# Notebook: nanobody mutants against Immunity protein 53

The target was Immunity protein 53 of a polymorphic toxin system, from Bacteroidota.

Target sequence: MKIFISPLAKPDWAVDKDVFIEALRTNWKEVIINKIEDESRKYSFTWSITQNDKDVLEGKLDKDGSTFVLESEDYLLLYKCSLYCREFMPSTAHIIFYDENYSFNLELNDKLSKKDFIDVL

Starting design, a nanobody, with both chains numbered sequentially as shown: QVQLQESGGGLVQPGGSLRLSCAASGTSSSLNFMGWYRQAPGKERELVASILLSGQLIYAESVEGRFTISRDNVKNTLYLQMNSLKPEDTAMYYCRDYTTQSWGQGTQVTVSS

This is the structural model for those sequences.
């Protein structure tokens, strides 16, 4: 499953990639992070979480610092990482998650249950 | 809007200690999501330590075990306790409020024999 996490409207803020990257390393010891320094590219960095030498989640942050892309077949991990990403965005922002075809969209906040998240996937 | 003022920088010998302060004032100042950054001459500004909204503390690998970030909500002040200082820690140190995306003016730390 590939999902997007973004504000409803173009924000005046950006996720601080330095604190996000260091927090990834703190929370996932085996995380692999690739920084993208070319500002013409769509994404500013990517990461991969591995378990038993297998990639179980891939993530990206867009160059503007407002949209995360997460991809995983582990729906519990996808939920946990979605809430984690949300923590780095302003609490006042209206953040949604949605799929590539926009077949669902739902607000992402600290009150979103695991069941409500997984049921839309 | 928040205003941030760093203090506590200075000249110290290797192995010494300093405590930096960041006084926050203005509307919406809560100290809940803040961090310390540093910039050495000719280098990009880099993360030193942060407090996340969850209360989790984040440290750059180069300072972990030597530096401690903390806050005092009564004084509305963010702190950075710096121990076992090295010449590589020489930089201008800035605090940041991630909620307002505000920066302080900086305080100089110089570690030299």
């Amino acid at each position: 499953m590939k999902i997007f996490i973004s504000p409803l409207a173009k924000p005046d803020w950006a996720v601080d990639k330095d604190v996000f990257i260091e927090a990834l390393r703190t929370n996932w010891k085996e995380v692999i992070i690739n920084k993208i320094e070319d500002e013409s590219r769509k994404y500013s960095f990517t990461w991969s979480i591995t378990q038993n030498d297998k990639d179980v989640l891939e993530g990206k942050l867009d160059k503007d610092g407002s949209t995360f892309v997460l991809e995983s077949e582990d729906y519990l991990l996808l939920y946990k990482c979605s809430l984690y990403c949300r923590e780095f965005m302003p609490s006042t922002a209206h953040i949604i998650f949605y799929d590539e075809n926009y077949s669902f969209n739902l607000e992402l906040n600290d009150k979103l249950s695991k069941k409500d998240f997984i049921d839309v996937l | 809007q928040v205003q941030l003022q760093e203090s506590g920088g200075g000249l110290v010998q290797p192995g010494g200690s300093l405590r930096l302060s960041c006084a926050a004032s203005g509307t919406s100042s809560s100290l809940n999501f803040m961090g310390w950054y540093r910039q050495a001459p000719g280098k990009e500004r880099e993360l030193v330590a942060s407090i996340l909204l969850s209360g989790q503390l984040i440290y750059a690998e180069s300072v972990e075990g030597r530096f401690t970030i903390s806050r005092d909500n009564v004084k509305n002040t963010l702190y950075l306790q710096m121990n076992s200082l090295k010449p590589e820690d020489t930089a201008m140190y800035y605090c940041r409020d991630y909620t307002t995306q505000s920066w302080g003016q900086g305080t100089q730390v110089t570690v030299s024999s």

Every structure here is a computed model, and every gain, loss or lack of change is a computational estimate, not a measurement.

## CDR3 at Asp16, CDR2 at Asn27

The first mutant carried two CDR3 edits, arginine 96 to lysine and tyrosine 98 to phenylalanine. In the starting design, which was the first working design, Arg96 formed a salt bridge with target Asp16, while Tyr98 packed against target Asp16 and Val19. The pair is predicted to be deleterious, so the working design stayed as it was. Neither new side chain could be placed reliably. Lysine keeps the positive charge and phenylalanine keeps the ring, so the contacts give no clear reason, and the two edits cannot be separated.

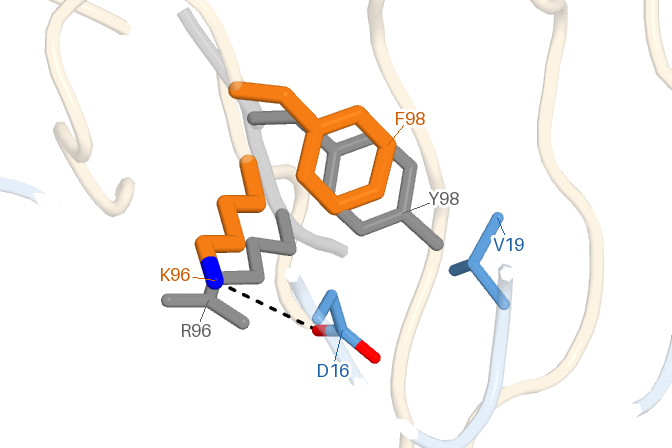
Close-up of arginine 96 to lysine and tyrosine 98 to phenylalanine, with the old side chains gray, the new ones orange and target residues Asp16 and Val19 blue. Throughout, dashed lines are the polar contacts of just the one model drawn; the description keeps to bonds found in a majority of the models.

The next mutant had one edit in CDR2, glutamine 56 to asparagine. Gln56 had been hydrogen-bonded to target Asn27. This edit, too, is predicted to be deleterious and was not kept. The model gave no trustworthy position for Asn56. Asparagine has the same amide group on a shorter side chain, so lost reach is a plausible reason.

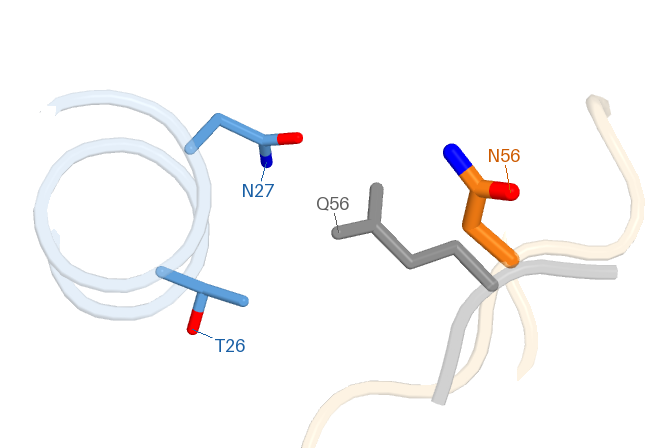
Close-up of glutamine 56 to asparagine, with target residues Thr26 and Asn27.

## CDR2 and CDR3 at Glu87, Asn27 and Trp13

Another double mutant joined serine 54 to histidine, in CDR2, with glutamine 101 to valine, in CDR3. Ser54 had hydrogen-bonded to target Glu87 through both its backbone and its side chain. Gln101 had packed on target Trp13 and hydrogen-bonded to the backbone of target Asp12 and Ala14. Together the edits are predicted to be deleterious, and the working design was unchanged. No dependable contacts could be read for either new residue. Valine cannot make side-chain hydrogen bonds, which may have contributed, but histidine's share is unknown.

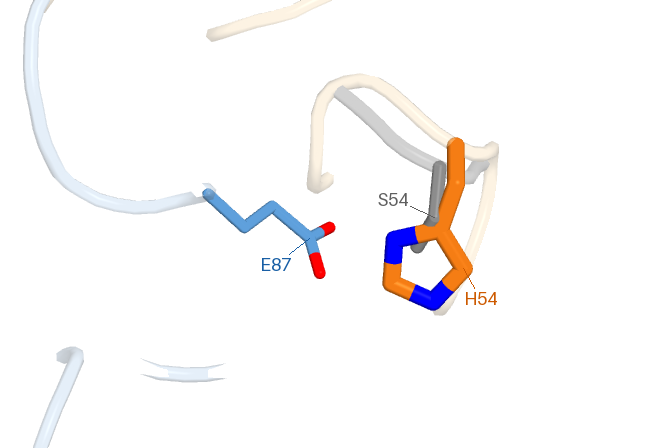
Close-up of serine 54 to histidine, laid onto the earlier design's pose, with target residue Glu87.

Position 56 came up again, this time as glutamine 56 to serine. The residue being replaced still held its hydrogen bond to target Asn27. The model's verdict was again deleterious, and glutamine was retained. Where Ser56 would sit remained uncertain. Serine is polar but much shorter than glutamine, so it may not reach Asn27.

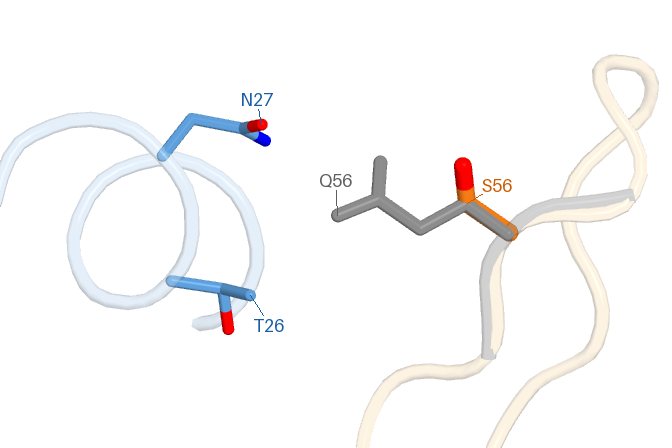
Close-up of glutamine 56 to serine, laid onto the earlier design's pose, with target residues Thr26 and Asn27.

A further CDR2 mutant combined glutamine 56 to phenylalanine with tyrosine 59 to tryptophan. Gln56 contributed the Asn27 hydrogen bond, whereas Tyr59 made only marginal contact with target Glu22. The combination is predicted to be deleterious and was set aside. Neither aromatic residue settled into a pose that could be trusted. Phenylalanine's side chain cannot hydrogen-bond to Asn27 as glutamine's did, a likely handicap, although the tryptophan may also have mattered.

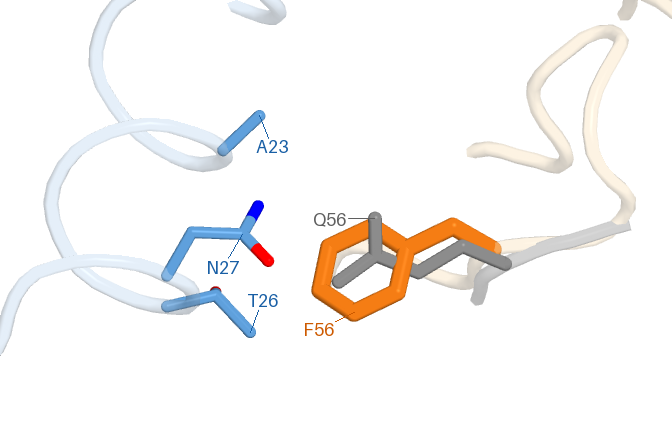
Close-up of glutamine 56 to phenylalanine, laid onto the earlier design's pose, with target residues Ala23, Thr26 and Asn27.

The following mutant changed CDR3 alone, glutamine 101 to asparagine. Gln101 had its packing on target Trp13 and its hydrogen bonds to the backbone of Asp12 and Ala14. The edit is predicted to be neutral, and the working design was kept. Asn101 held no lasting contact with the target. Elsewhere, binder Leu52 and Gln56 gained contacts with target Tyr84 and Leu53 gained one with Ser91, while Leu47, Ser54 and Ile58 each lost one. These gains may have offset the losses.

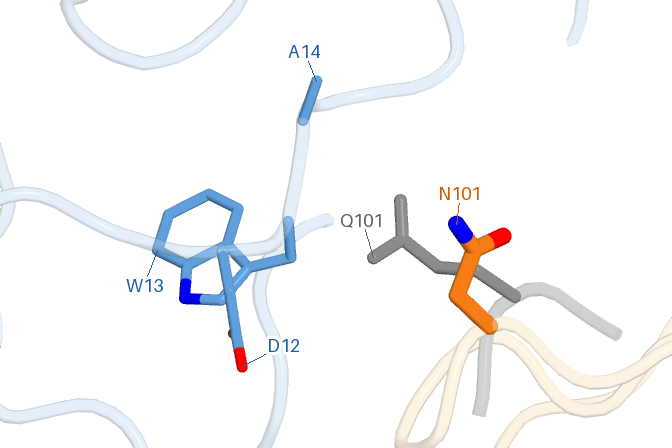
Close-up of glutamine 101 to asparagine, with target residues Asp12, Trp13 and Ala14.

## CDR2 on the Tyr84 to Ser91 stretch

One mutant paired leucine 52 to isoleucine, in CDR2, with tyrosine 98 to arginine, in CDR3. Leu52 had packed on target Glu87 and Phe88, and Tyr98 on target Asp16 and Val19. This pair is predicted to be beneficial, and both edits were carried forward. Ile52 packed on Tyr84 as well as Glu87 and Phe88; Arg98 kept Asp16 but not Val19. Binder Phe33 also reached target Met89 and Pro90. Arginine's positive charge probably suits acidic Asp16, though the benefit cannot be assigned to either edit.

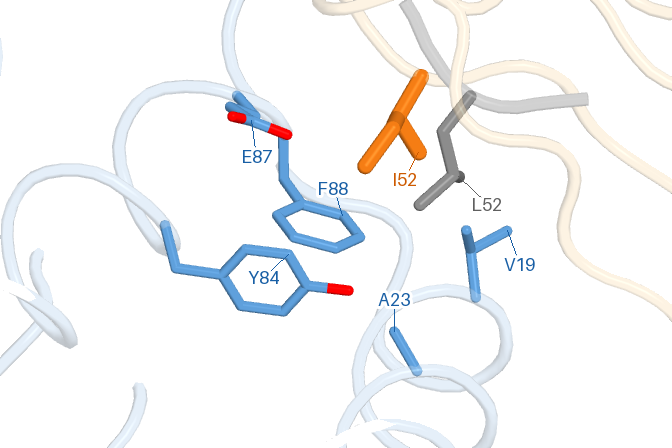
Close-up of leucine 52 to isoleucine, with target residues Val19, Ala23, Tyr84, Glu87 and Phe88.

On this new working design, the next edit was leucine 53 to tryptophan, also in CDR2. Leu53 shared a backbone-to-backbone hydrogen bond with target Glu87 and packed on Glu87 and Ser91. The change is predicted to be strongly deleterious and was dropped. No reliable placement emerged for Trp53. Its much larger side chain may be too bulky for this site.

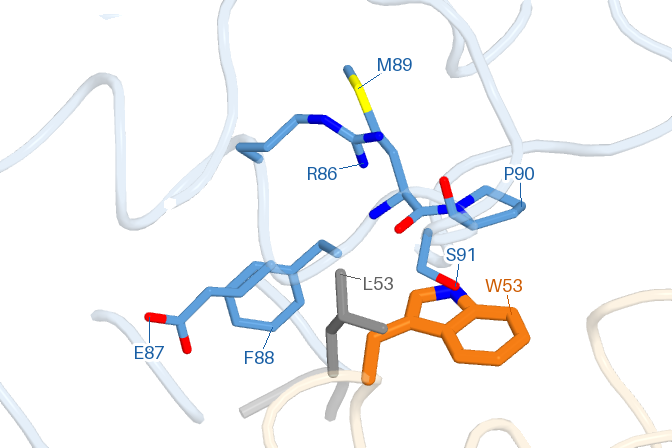
Close-up of leucine 53 to tryptophan, with target residues Arg86, Glu87, Phe88, Met89, Pro90 and Ser91.

Attention returned to CDR3 with glutamine 101 to leucine. By now Gln101 was hydrogen-bonded only to the backbone of target Asp12. The prediction came out neutral, so glutamine stayed. Leu101 just grazed Asp12, Trp13 and Ala14. Leucine cannot replace the lost side-chain hydrogen bond, yet the prediction hardly moved, which suggests that this bond adds little.

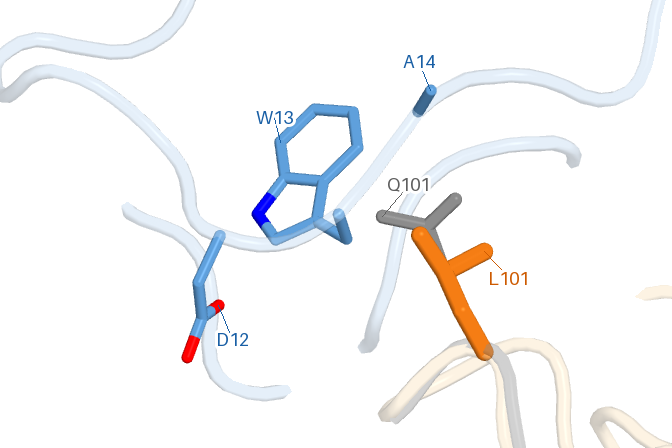
Close-up of glutamine 101 to leucine, with target residues Asp12, Trp13 and Ala14.

In CDR2, the next mutant carried glutamine 56 to isoleucine. In the current working design, Gln56 both hydrogen-bonded to and packed on target Tyr84. The edit is predicted to be strongly deleterious, and it was rejected. The pose of Ile56 could not be relied on. An aliphatic side chain has no group to hydrogen-bond with Tyr84, which may explain much of the loss.

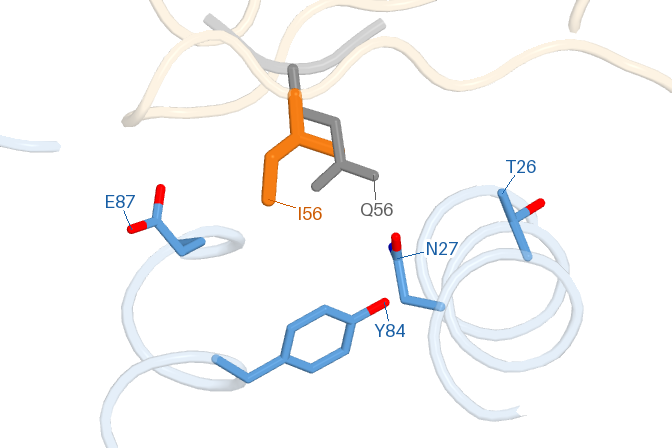
Close-up of glutamine 56 to isoleucine, with target residues Thr26, Asn27, Tyr84 and Glu87.

## CDR3 beside Pro90 and Ser91

The next mutant made a single CDR3 edit, threonine 99 to asparagine. Thr99 had only slight contact with target Trp13 and Pro90. The edit is predicted to be strongly beneficial, and asparagine 99 joined the working design. Even so, Asn99 made only slight contact itself, now with Pro90 and Ser91. So small a shift does not explain so large a predicted gain.

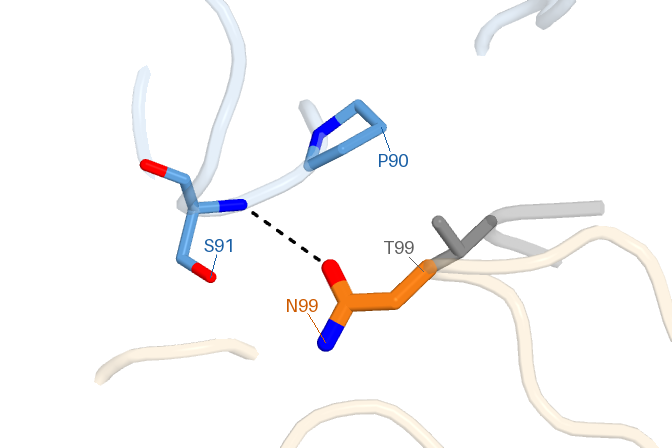
Close-up of threonine 99 to asparagine, with target residues Pro90 and Ser91.

## CDR2 over Val19, Glu22 and Ala23

Two CDR2 edits came next, serine 50 to tyrosine and isoleucine 58 to lysine. Ser50 packed on target Val19, and Ile58 packed on Val19, Glu22 and Ala23. The pair is predicted to be strongly deleterious, leaving the working design in place. Neither residue had a believable pose. Lysine's charge may fit poorly beside nonpolar Val19 and Ala23, even with acidic Glu22 nearby, but the larger tyrosine could be equally to blame.

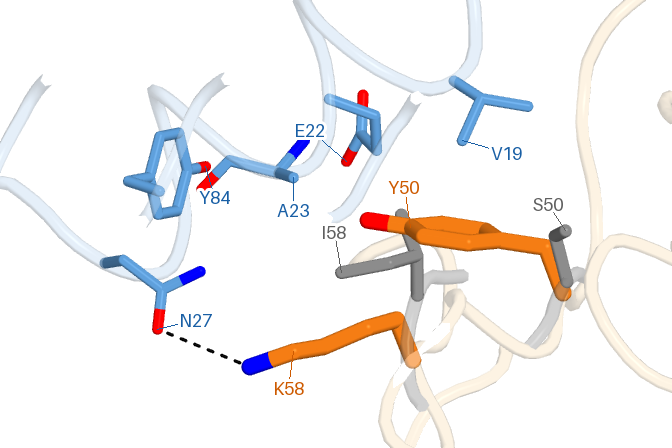
Close-up of serine 50 to tyrosine and isoleucine 58 to lysine, with target residues Val19, Glu22, Ala23, Asn27 and Tyr84.

The neighboring CDR2 residues were then changed together, isoleucine 52 to proline and leucine 53 to methionine. Ile52 packed on target Tyr84, Glu87 and Phe88; Leu53 packed on Glu87 and Ser91 and kept its backbone hydrogen bond to Glu87. This mutant is predicted to be strongly deleterious and went no further. The modelled positions of both replacements were unreliable. Proline is rigid and may have disturbed the loop, though methionine's effect was not isolated.

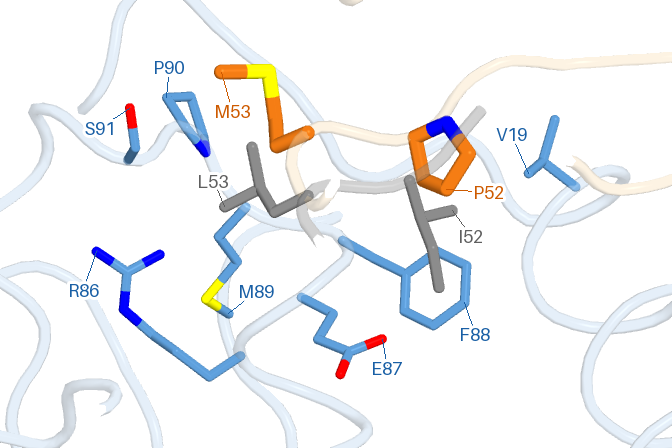
Close-up of isoleucine 52 to proline and leucine 53 to methionine, with target residues Val19, Arg86, Glu87, Phe88, Met89, Pro90 and Ser91.

Another mutant linked CDR2 and CDR3 through isoleucine 58 to arginine and arginine 96 to isoleucine. Ile58 packed on target Val19, Glu22 and Ala23, while Arg96 held its salt bridge to Asp16. The outcome is predicted to be strongly deleterious, and both original residues remained. No firm contacts could be assigned to the new ones. Isoleucine 96 cannot form a salt bridge, which offers one possible reason, but the arginine at 58 clouds the comparison.

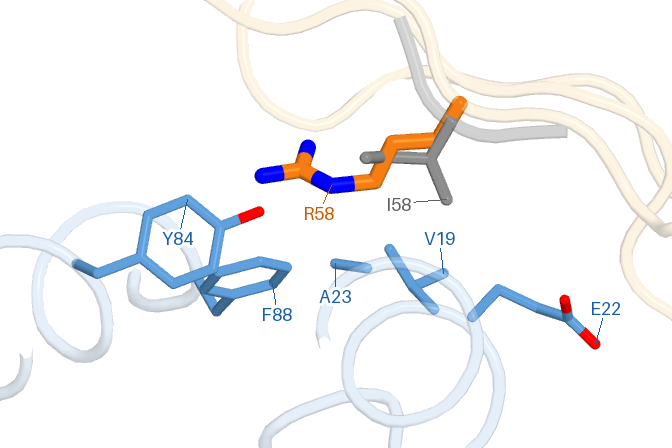
Close-up of isoleucine 58 to arginine, laid onto the earlier design's pose, with target residues Val19, Glu22, Ala23, Tyr84 and Phe88.

Position 53 was next edited by itself, leucine 53 to glutamine. Leu53 still had its packing on target Glu87 and Ser91 and its backbone bond to Glu87. The edit is predicted to be beneficial and entered the working design. Gln53 preserved all those contacts and added a side-chain hydrogen bond to the backbone of target Met89. That polar contact probably helped, although the salt bridge between Arg96 and Asp16 was lost.

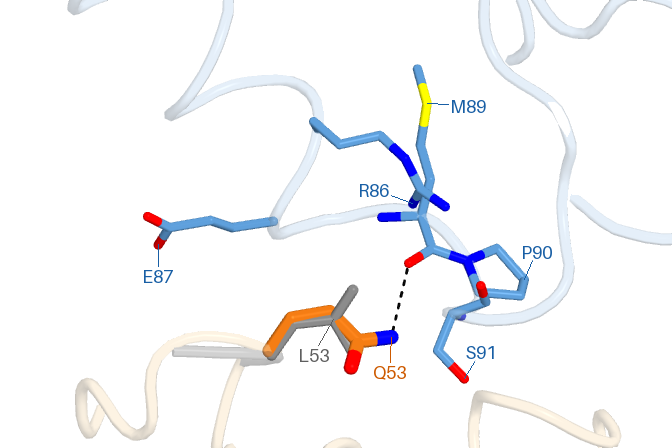
Close-up of leucine 53 to glutamine, with target residues Arg86, Glu87, Met89, Pro90 and Ser91.

Methionine then replaced two CDR2 residues at once, in isoleucine 52 to methionine and isoleucine 58 to methionine. Ile52 packed on target Tyr84, Glu87 and Phe88, and Ile58 on Val19, Glu22 and Ala23. Together they are predicted to be strongly deleterious, and the isoleucines were kept. Neither methionine could be positioned with confidence. Methionine is also nonpolar, so polarity does not account for the result; its longer, more flexible side chain may fit less well.

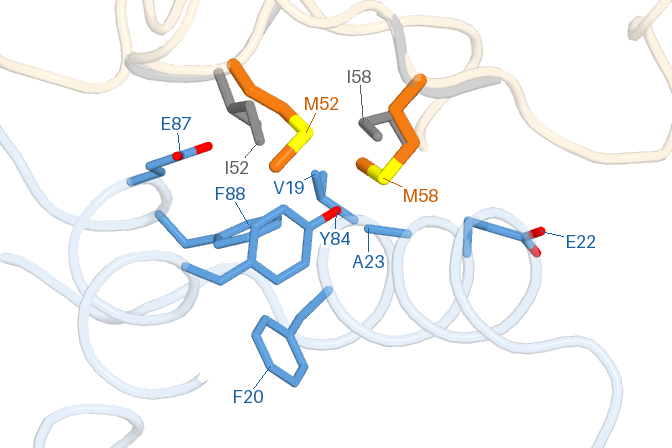
Close-up of isoleucine 52 to methionine and isoleucine 58 to methionine, laid onto the earlier design's pose, with target residues Val19, Phe20, Glu22, Ala23, Tyr84, Glu87 and Phe88.

The next CDR2 pair was serine 54 to alanine with isoleucine 58 to arginine. Ser54 hydrogen-bonded to and packed on target Glu87, while Ile58 covered Val19, Glu22 and Ala23. This mutant is predicted to be strongly deleterious and was discarded. Its new contacts could not be resolved. Alanine lacks serine's hydroxyl and so cannot keep a side-chain hydrogen bond to Glu87, but the damage may equally come from arginine 58.

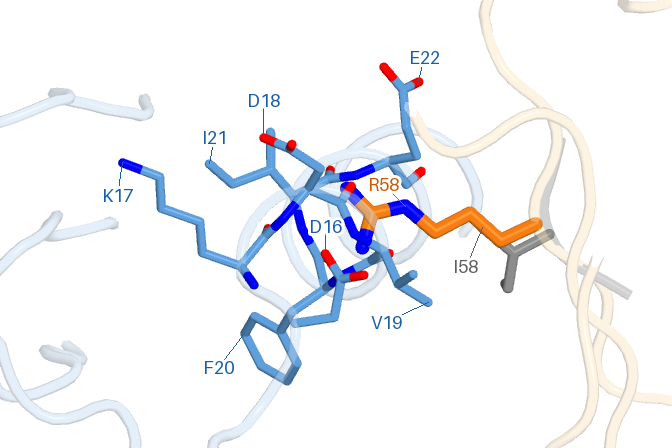
Close-up of isoleucine 58 to arginine, laid onto the earlier design's pose, with target residues Asp16, Lys17, Asp18, Val19, Phe20, Ile21 and Glu22.

A further mutant combined isoleucine 58 to phenylalanine, in CDR2, with arginine 96 to asparagine, in CDR3. Ile58 had its usual packing on target Val19, Glu22 and Ala23; Arg96 now had only a glancing contact with Asp16. The pair is predicted to be strongly deleterious and was not adopted. Phe58 kept Ile58's contacts and added target Phe88, while Asn96 found no stable partner. Binder Ile52 and Gln56 lost contacts with Tyr84, and Gln56 also lost Asn27. The bulkier phenylalanine may have disturbed these neighbors, though the paired edit leaves that unsettled.

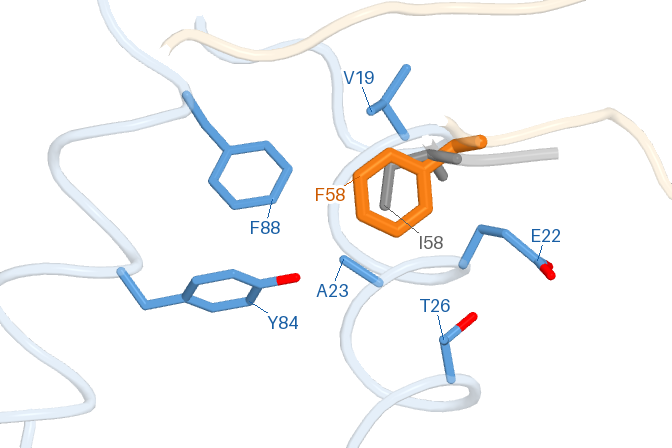
Close-up of isoleucine 58 to phenylalanine, with target residues Val19, Glu22, Ala23, Thr26, Tyr84 and Phe88.

## The resulting interface

The best design was the mutant that added glutamine 53. It differs from the start by isoleucine 52, glutamine 53, arginine 98 and asparagine 99, and is predicted to be much better overall. In its confidently modelled complex, Asn99 hydrogen-bonds to the backbone of target Ser91.

Final design: QVQLQESGGGLVQPGGSLRLSCAASGTSSSLNFMGWYRQAPGKERELVASIIQSGQLIYAESVEGRFTISRDNVKNTLYLQMNSLKPEDTAMYYCRDRNTQSWGQGTQVTVSS

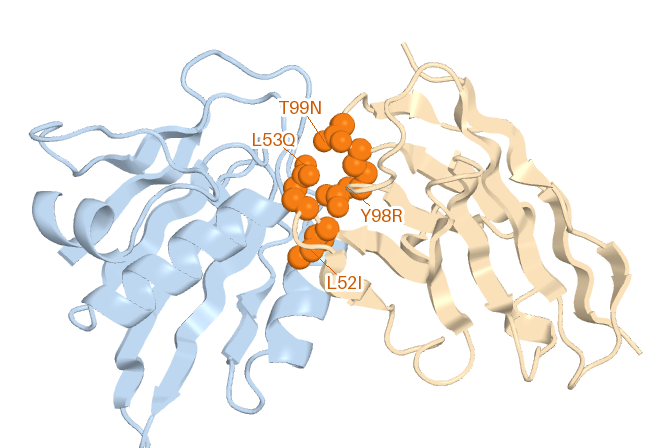
The whole final complex, with the target pale blue, the binder pale orange and the side chains that differ from the start shown as orange spheres.

## What this target wants from a binder

The predictions favor a CDR2 that matches a mixed surface. Position 58 appears to need isoleucine against Val19, Glu22 and Ala23: lysine, arginine, methionine and phenylalanine all fared badly, though always alongside another edit. Isoleucine also served well at 52, facing Tyr84, Glu87 and Phe88, while proline and methionine appeared only in losing pairs.

Glutamine is the clearest choice at 56, where it reaches Asn27 and Tyr84. Asparagine, serine and isoleucine each lost on their own, so both length and polarity seem to matter. At 53, glutamine beat leucine, and tryptophan is best avoided. Serine 54 is worth keeping for its contact with Glu87, although its replacements were never tested alone.

In CDR3, asparagine 99 is strongly favored, for reasons the contacts only partly reveal. Arginine 98 is a reasonable partner for Asp16, but its benefit came together with isoleucine 52. Changes at Arg96 always lost in company, and its salt bridge disappeared in the best design, so its value is uncertain. Position 101 looks tolerant, since asparagine and leucine were both neutral there.